User: The target is a bacterial putative transmembrane protein: MRLSRSFPRCIPALLLAVWLPDAAATEEAPEPALRAVLFYNFLKFADLPANGSSDQVLNICVAARDPELLTAMGRLRERPLRSRRLAVRAYEAAADCDAIYVESRARWQAIVNGAGAPGALTVGAYAGFVDDGGIIELSFDRDRSRFDINLVAARQAGIRLYPQLLRLARRLID

The starting nanobody, numbered sequentially along its chain, is: QVQLVESGGGLVQVGGSLRLSCVVSGSISSLSIMGWYRQAPGKRREMVADIISGGSTDYAGSVKGRFTISRDNAKKTSYLQMNNVKPEDTGVYYCRLLSFRSYWGQGTQVTVSS

This is the structural model for those sequences.
């Protein structure tokens, strides 16, 4: 008998207790946790240029009001990316952002009409974001996550997106 | 349906080595990230290492230089080679597959004894 832990009844109970600290298990993650996970994926499949940040930190800016989304995005601080720490904060004008998550058209318009998003990977979760000059548009359709990519905007920002990501885009603006 | 099965956990002496494996059943996207996370008693689950399908890796600072993640895309398997283990490496190690959804294994216990 190799470890007296051959009975799943102890392990499943402990795993369930461990897995539910943020109310939504990752197997059935709610919309905010799924958005954070997908945003992290886009960071992993992109080369981001230095943009006023140090070589040790990536500045992740969140242009959203939803507290659950801010909490979910804040968990990204626990994950390094190519030897850099992720510093996650609410978007503020004139911030040095290496990536910006944008919840609404109104927030994107405020960014565009202000300092803009020079050199930043921009990801928006509203319909038409890529047509508004954003780089990656997330959409959630019941059981599926889909995304569109604006390659013109990506090139203008100096952002290289990896082929693995491009192959799965629903729509590419080139 | 995607399932993840970890193996290779157990008891290891300080300074020793252990290799964890995670096999994925089901289809894997080219946009997949395979990873290892761990949870010590009373602590939050933390990232240990991950690797994208193209081979690029990231490590937690506490394990960098001691642990190595790799993946075999044909076998749909990730490996965590743990060298020079320390008491603080004790915990339940979970493999993760991240694509358009996040999938977790059941976890495997690693115990570092002095």

All structures and effects discussed are computed predictions, so real binding may differ.

What do the binder substitutions S30V and T57A do?

Model: Predicted affinity increases, and this design becomes the template for the next step. In CDR1, S30 only grazes the target, whereas V30 rests against target L168, plausibly a better hydrophobic match. Position 57 in CDR2 makes no steady contact either way, and binder S99 loses a backbone hydrogen bond to target N41. Neither substitution can be credited alone.

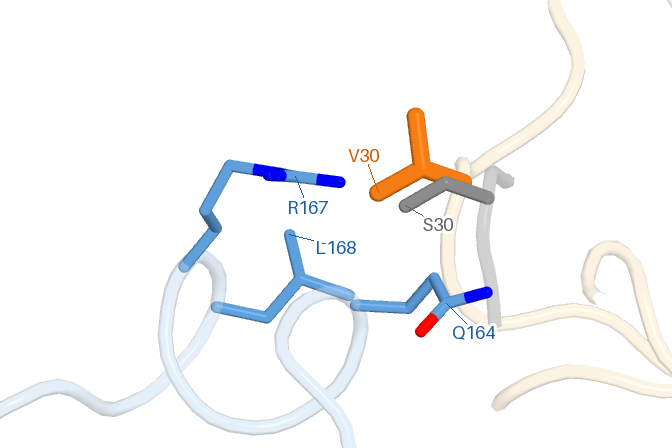
S30V beside target Q164, R167 and L168, with the old side chain gray, the new orange and target residues blue. Only one of the repeated predictions is pictured each time, with dashes for its possible hydrogen bonds; the text goes by what most predictions agree on, which may be fewer bonds.

User: What about S29G, G54S and L98T?

Model: The variant is predicted to bind worse, so the template stays. Binder S29 and G54 hardly reach the target, while L98 in CDR3 lies against target V37 and N41. A smaller, polar threonine may cover that patch poorly, but the variant cannot be placed reliably.

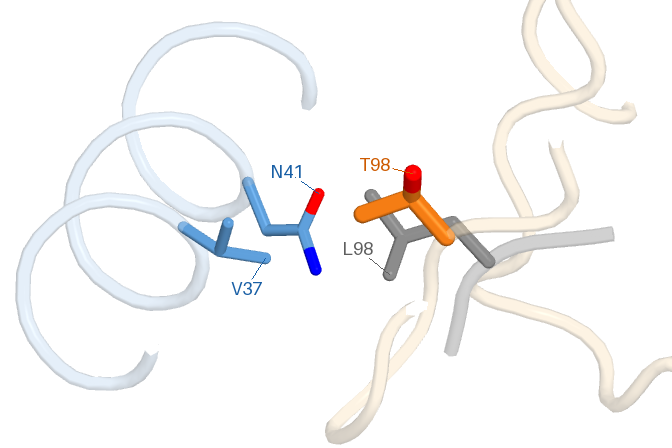
L98T with target V37 and N41.

User: And D50E, D58Y and Y59I in CDR2?

Model: The modelled interaction gets much weaker, and none is kept. Binder D50 and D58 both form salt bridges with target K44, and D50 another with R79, while binder Y59 just brushes target P80. Lengthening one acid and removing the other could disrupt this charge pairing, though the new arrangement is uncertain.

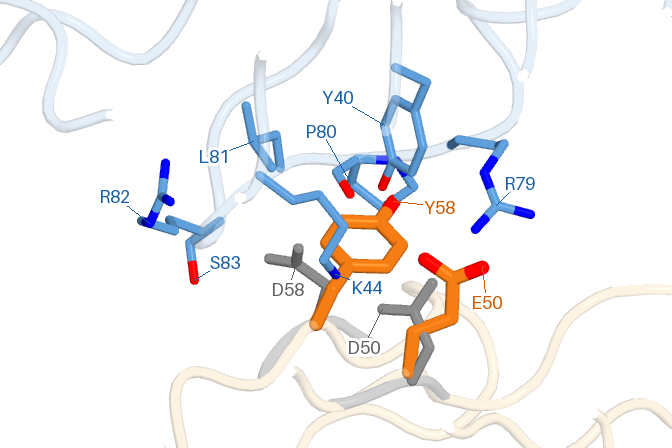
D58Y and D50E overlaid on the template's pose, near target K44, R79, L81 and R82.

User: How do V30F and L31I fare?

Model: They give a far poorer predicted binder and are dropped. The template's L31 nestles among target F45, F147, L165 and L168, with binder V30 alongside. Isoleucine's branching near the backbone or phenylalanine's bulk may spoil this hydrophobic fit, but no trustworthy pose shows how.

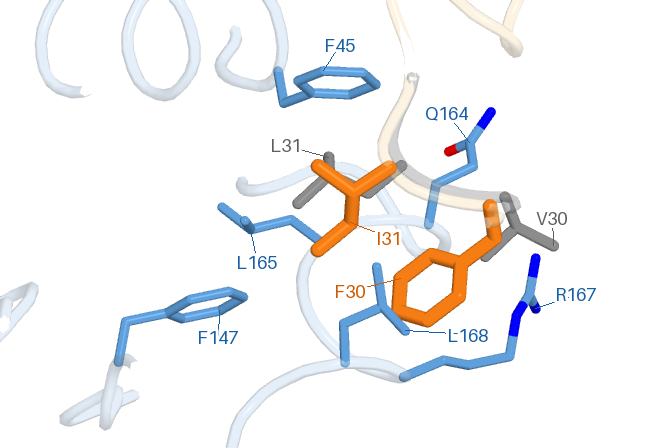
L31I and V30F overlaid on the template's pose, near target F45, F147, L165 and L168.

User: What happens with L31V, R96A and S99N?

Model: Predicted affinity increases greatly, making this the template. Binder R96 sits near target R79, so neutral alanine, which makes no steady contact, plausibly relieves repulsion between positive charges. V31 loses target F147 but adds Q164 and a backbone hydrogen bond to N41, while position 99 gives up its faint contacts. The pose shifts, and binder D50 trades its salt bridge with target R79 for a hydrogen bond to Y40. The individual contributions remain unresolved.

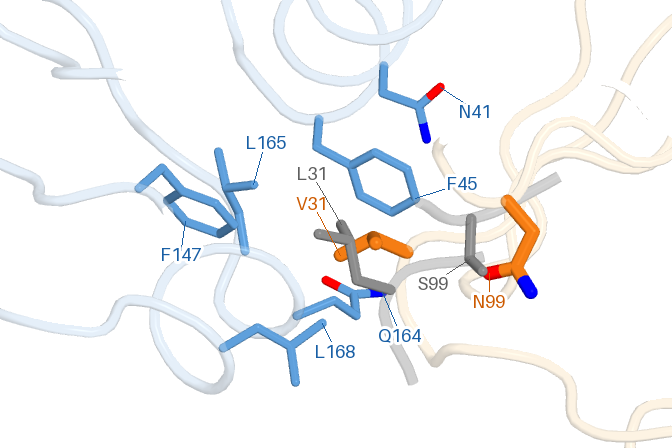
L31V and S99N with target N41, F45, F147 and Q164.

User: Suppose V31L and N99S reverse two of those, alongside R101G?

Model: The modelled interaction gets stronger, and all three carry forward. L31 regains target F147, perhaps filling the hydrophobic patch more fully. Position 99 has no steady contact, and 101 skims target L34 and V37 either way, though glycine no longer reaches D143. With both reversions made, the gain since the first step comes from R96A, R101G or both.

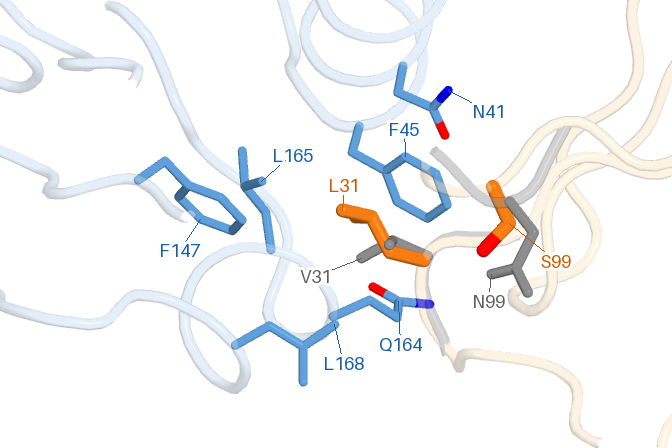
V31L and N99S with target N41, F45, F147 and L168.

User: What does L98W do alone?

Model: It is predicted to bind much worse, so leucine stays. L98 lightly contacts target V37, Y40, N41 and R79. Tryptophan settles against V37, and binder D50 recovers its salt bridge with target R79. These contacts do not explain the loss, although the large ring may fit awkwardly.

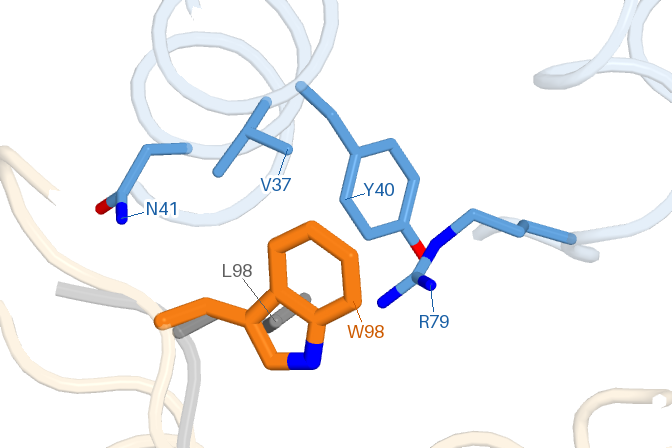
L98W with target V37, Y40, N41 and R79.

User: And S53T?

Model: This is a better predicted binder and becomes the template. Both side chains at this CDR2 position only graze target F45 and Q164, and binder K64 loses a hydrogen bond to target S83, so the contacts leave the gain unexplained. Threonine's extra methyl group might steady the loop.

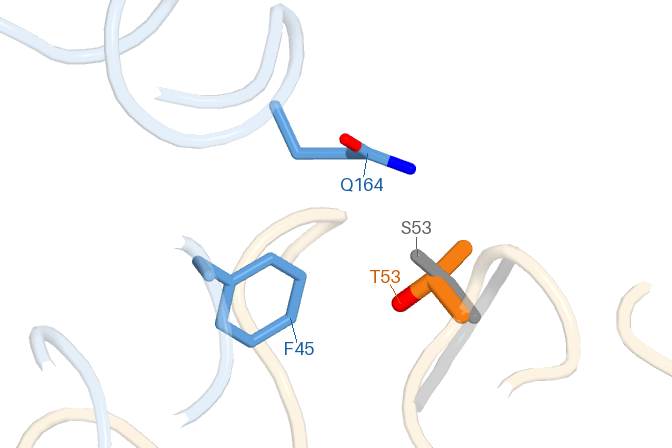
S53T near target F45 and Q164, with the old binder overlaid on the new pose.

User: What follows from V30S, I52L and S102T?

Model: Predicted affinity decreases sharply, leaving the template unchanged. Position 30 exchanges packing against target Q164 and L168 for a hydrogen bond to the Q164 backbone. L52 keeps isoleucine's partners, and position 102 stays peripheral. The pose shifts, and binder D50 loses its hydrogen bond to target Y40. Reduced hydrophobic cover at 30 or altered shape at 52 could be responsible.

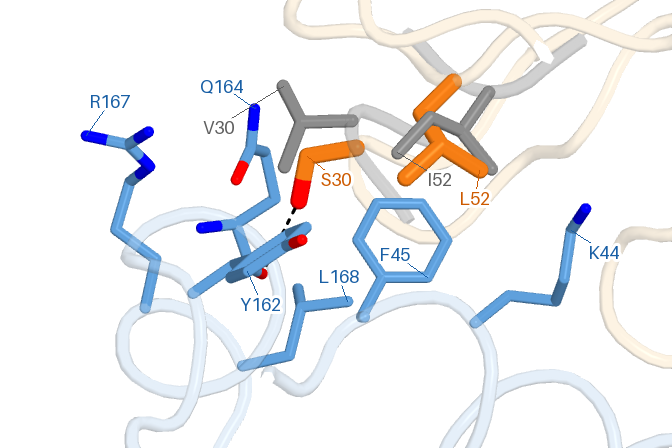
I52L and V30S with target K44, F45, Y162, Q164 and L168.

User: How about V30S with I52W and G101D?

Model: This combination is predicted to bind far worse and is set aside. The template's I52 fits against target K44, F45 and Y162, where tryptophan may be too large. Serine again removes valine's nonpolar surface, and aspartate could bring charge near target L34 and V37. Without a dependable pose, these remain inferences.

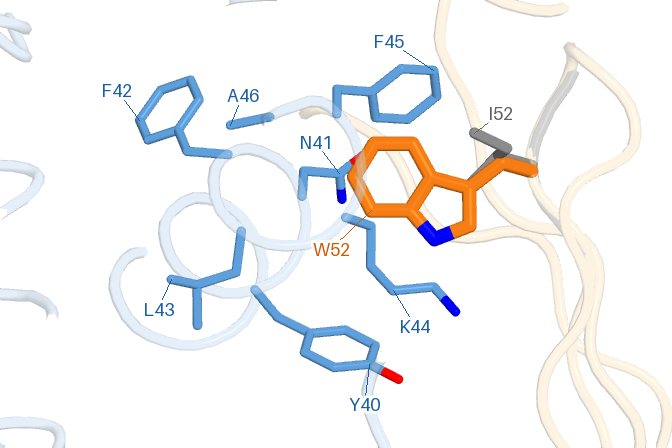
I52W overlaid on the template's pose, near target Y40, N41, K44 and F45.

User: What about D50S, I52F and Y59R?

Model: The modelled interaction gets far weaker, so the template holds. D50 links target Y40 and K44, and serine lacks both its reach and its charge. Phenylalanine may crowd the site of I52, while R59 adds positive charge near an arginine-rich target stretch. The variant's own contacts are uncertain.

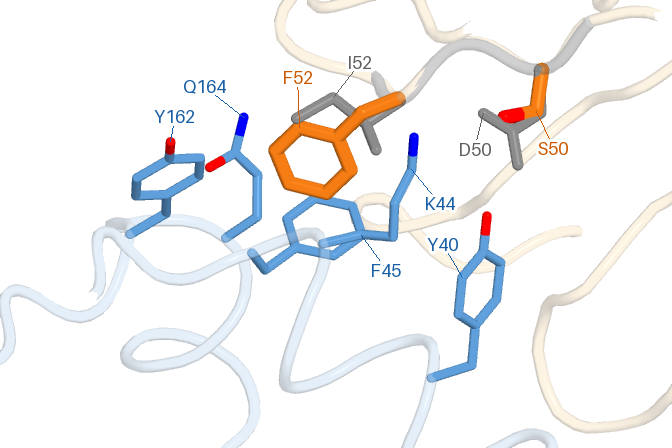
I52F and D50S overlaid on the template's pose, near target Y40, K44, F45 and Y162.

User: And I52F with G55E and F100S?

Model: The result is a much poorer predicted binder, which is not kept. In the template, F100 of CDR3 lies against target L38, S145, F147 and L168. The variant docks differently: S100 meets target R142, F52 moves onto L38, N41, F45 and L168, and E55 brushes Q164. Losing an aromatic anchor may contribute to this rearrangement.

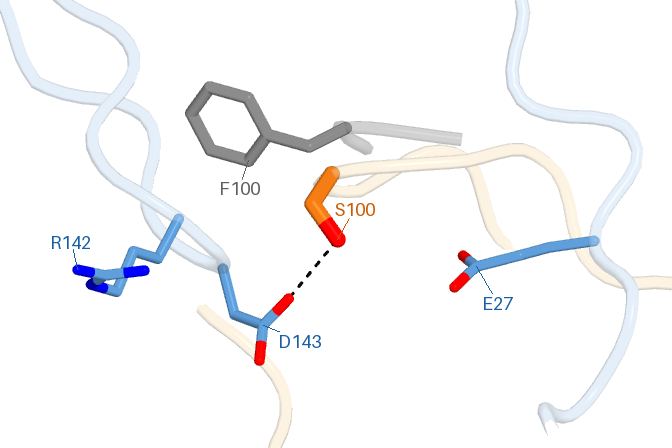
F100S near target E27, R142 and D143, with the old binder overlaid on the new pose.

User: What do S32G and Y59F do?

Model: Predicted affinity decreases greatly, and both are discarded. S32 only skims target N41 and F45, as Y59 does target P80, and the variant has no reliable placement. Such light contacts explain little, though glycine might loosen CDR1 next to binder L31.

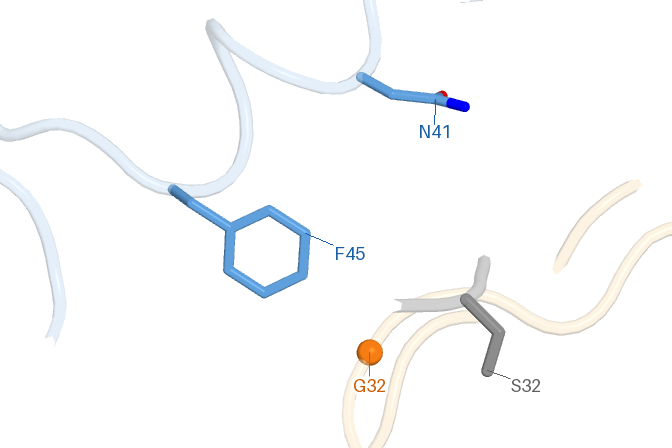
S32G with target N41 and F45.

User: And S99G by itself?

Model: It is predicted to bind much worse, so serine stays. Both residues lightly touch target V37, L38 and N41, with glycine also grazing L34. The pose shifts: binder L98 loses target Y40, although binder L31 and F100 gain contacts. Serine may help hold CDR3 in shape, as the asparagine tolerated earlier could, whereas glycine is more flexible.

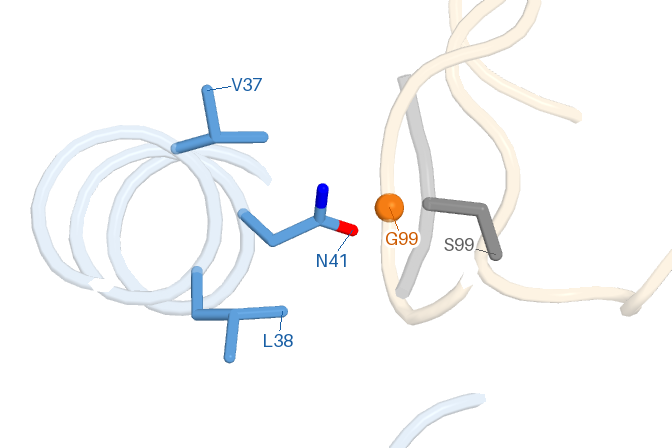
S99G with target V37, L38 and N41.

User: How does a step with L31I, G54A and S102P turn out?

Model: The modelled interaction gets much weaker, and the template is retained. No pose is convincing, but isoleucine may again fit poorly against leucine's hydrophobic partners. G54 and S102 have only marginal target contacts, so replacing them could matter more by restricting the backbone.

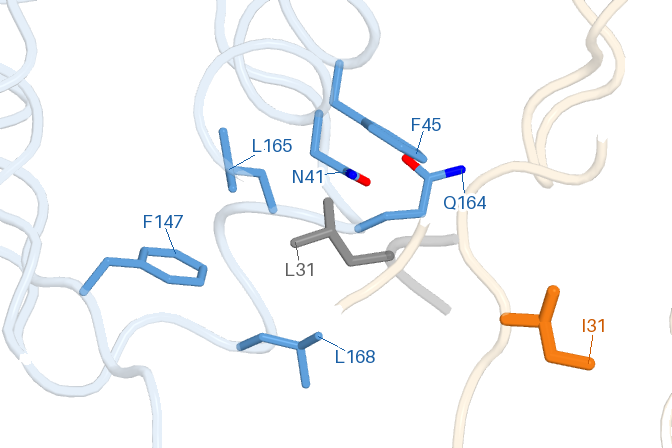
L31I overlaid on the template's pose, near target F45, F147, L165 and L168.

User: What about L31I with F100R?

Model: Predicted affinity decreases steeply, and neither is adopted. Binder L31 and F100 both cover target F147 and L168. Reshaping one and giving the other a charge probably undermines that shared nonpolar contact, although the new geometry is unresolved.

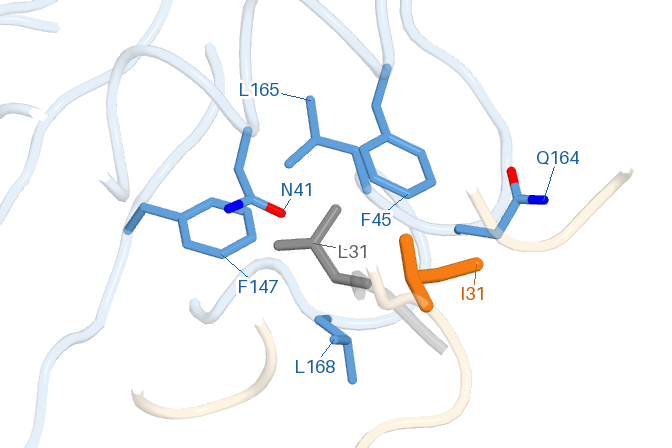
L31I overlaid on the template's pose, beside target N41, F45, F147 and L168.

User: Which design is best overall?

Model: The design carrying S30V, S53T, T57A, R96A and R101G is a far better predicted binder than the start, with a confidently modelled interface: QVQLVESGGGLVQVGGSLRLSCVVSGSISVLSIMGWYRQAPGKRREMVADIITGGSADYAGSVKGRFTISRDNAKKTSYLQMNNVKPEDTGVYYCALLSFGSYWGQGTQVTVSS

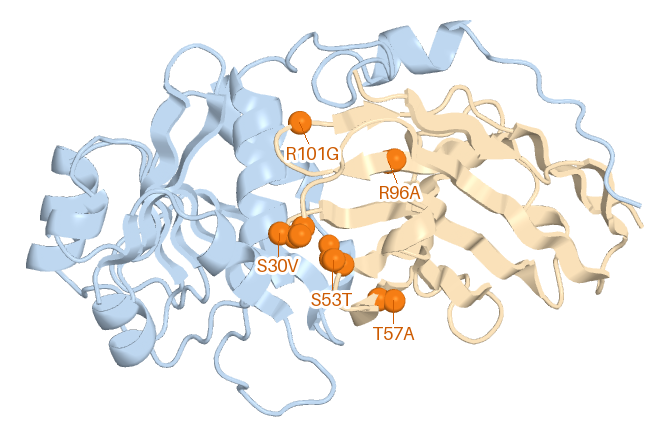
The whole complex, with the target pale blue, the binder pale orange and side chains differing from the start as orange spheres.

User: What does this target want from a binder?

Model: The predictions favor hydrophobic cover from binder V30, L31 and F100 over the target patch around F45, F147 and L168. Medium-sized aliphatic residues suit the neighboring surface: binder I33 against target Y40, N41 and K44, I52 against K44, F45 and Y162, and L98 against Y40. They also favor aspartates at binder 50 and 58 to pair with target K44, threonine at 53, and small neutral residues at 96 and 101, with A96 probably sparing repulsion from target R79.

The clearest things to avoid are tryptophan at binder 98 and glycine at 99, each unfavorable alone. Isoleucine at 31, aromatics at 52, and replacement of F100 or the two aspartates also look unfavorable, though that evidence comes only from combined substitutions.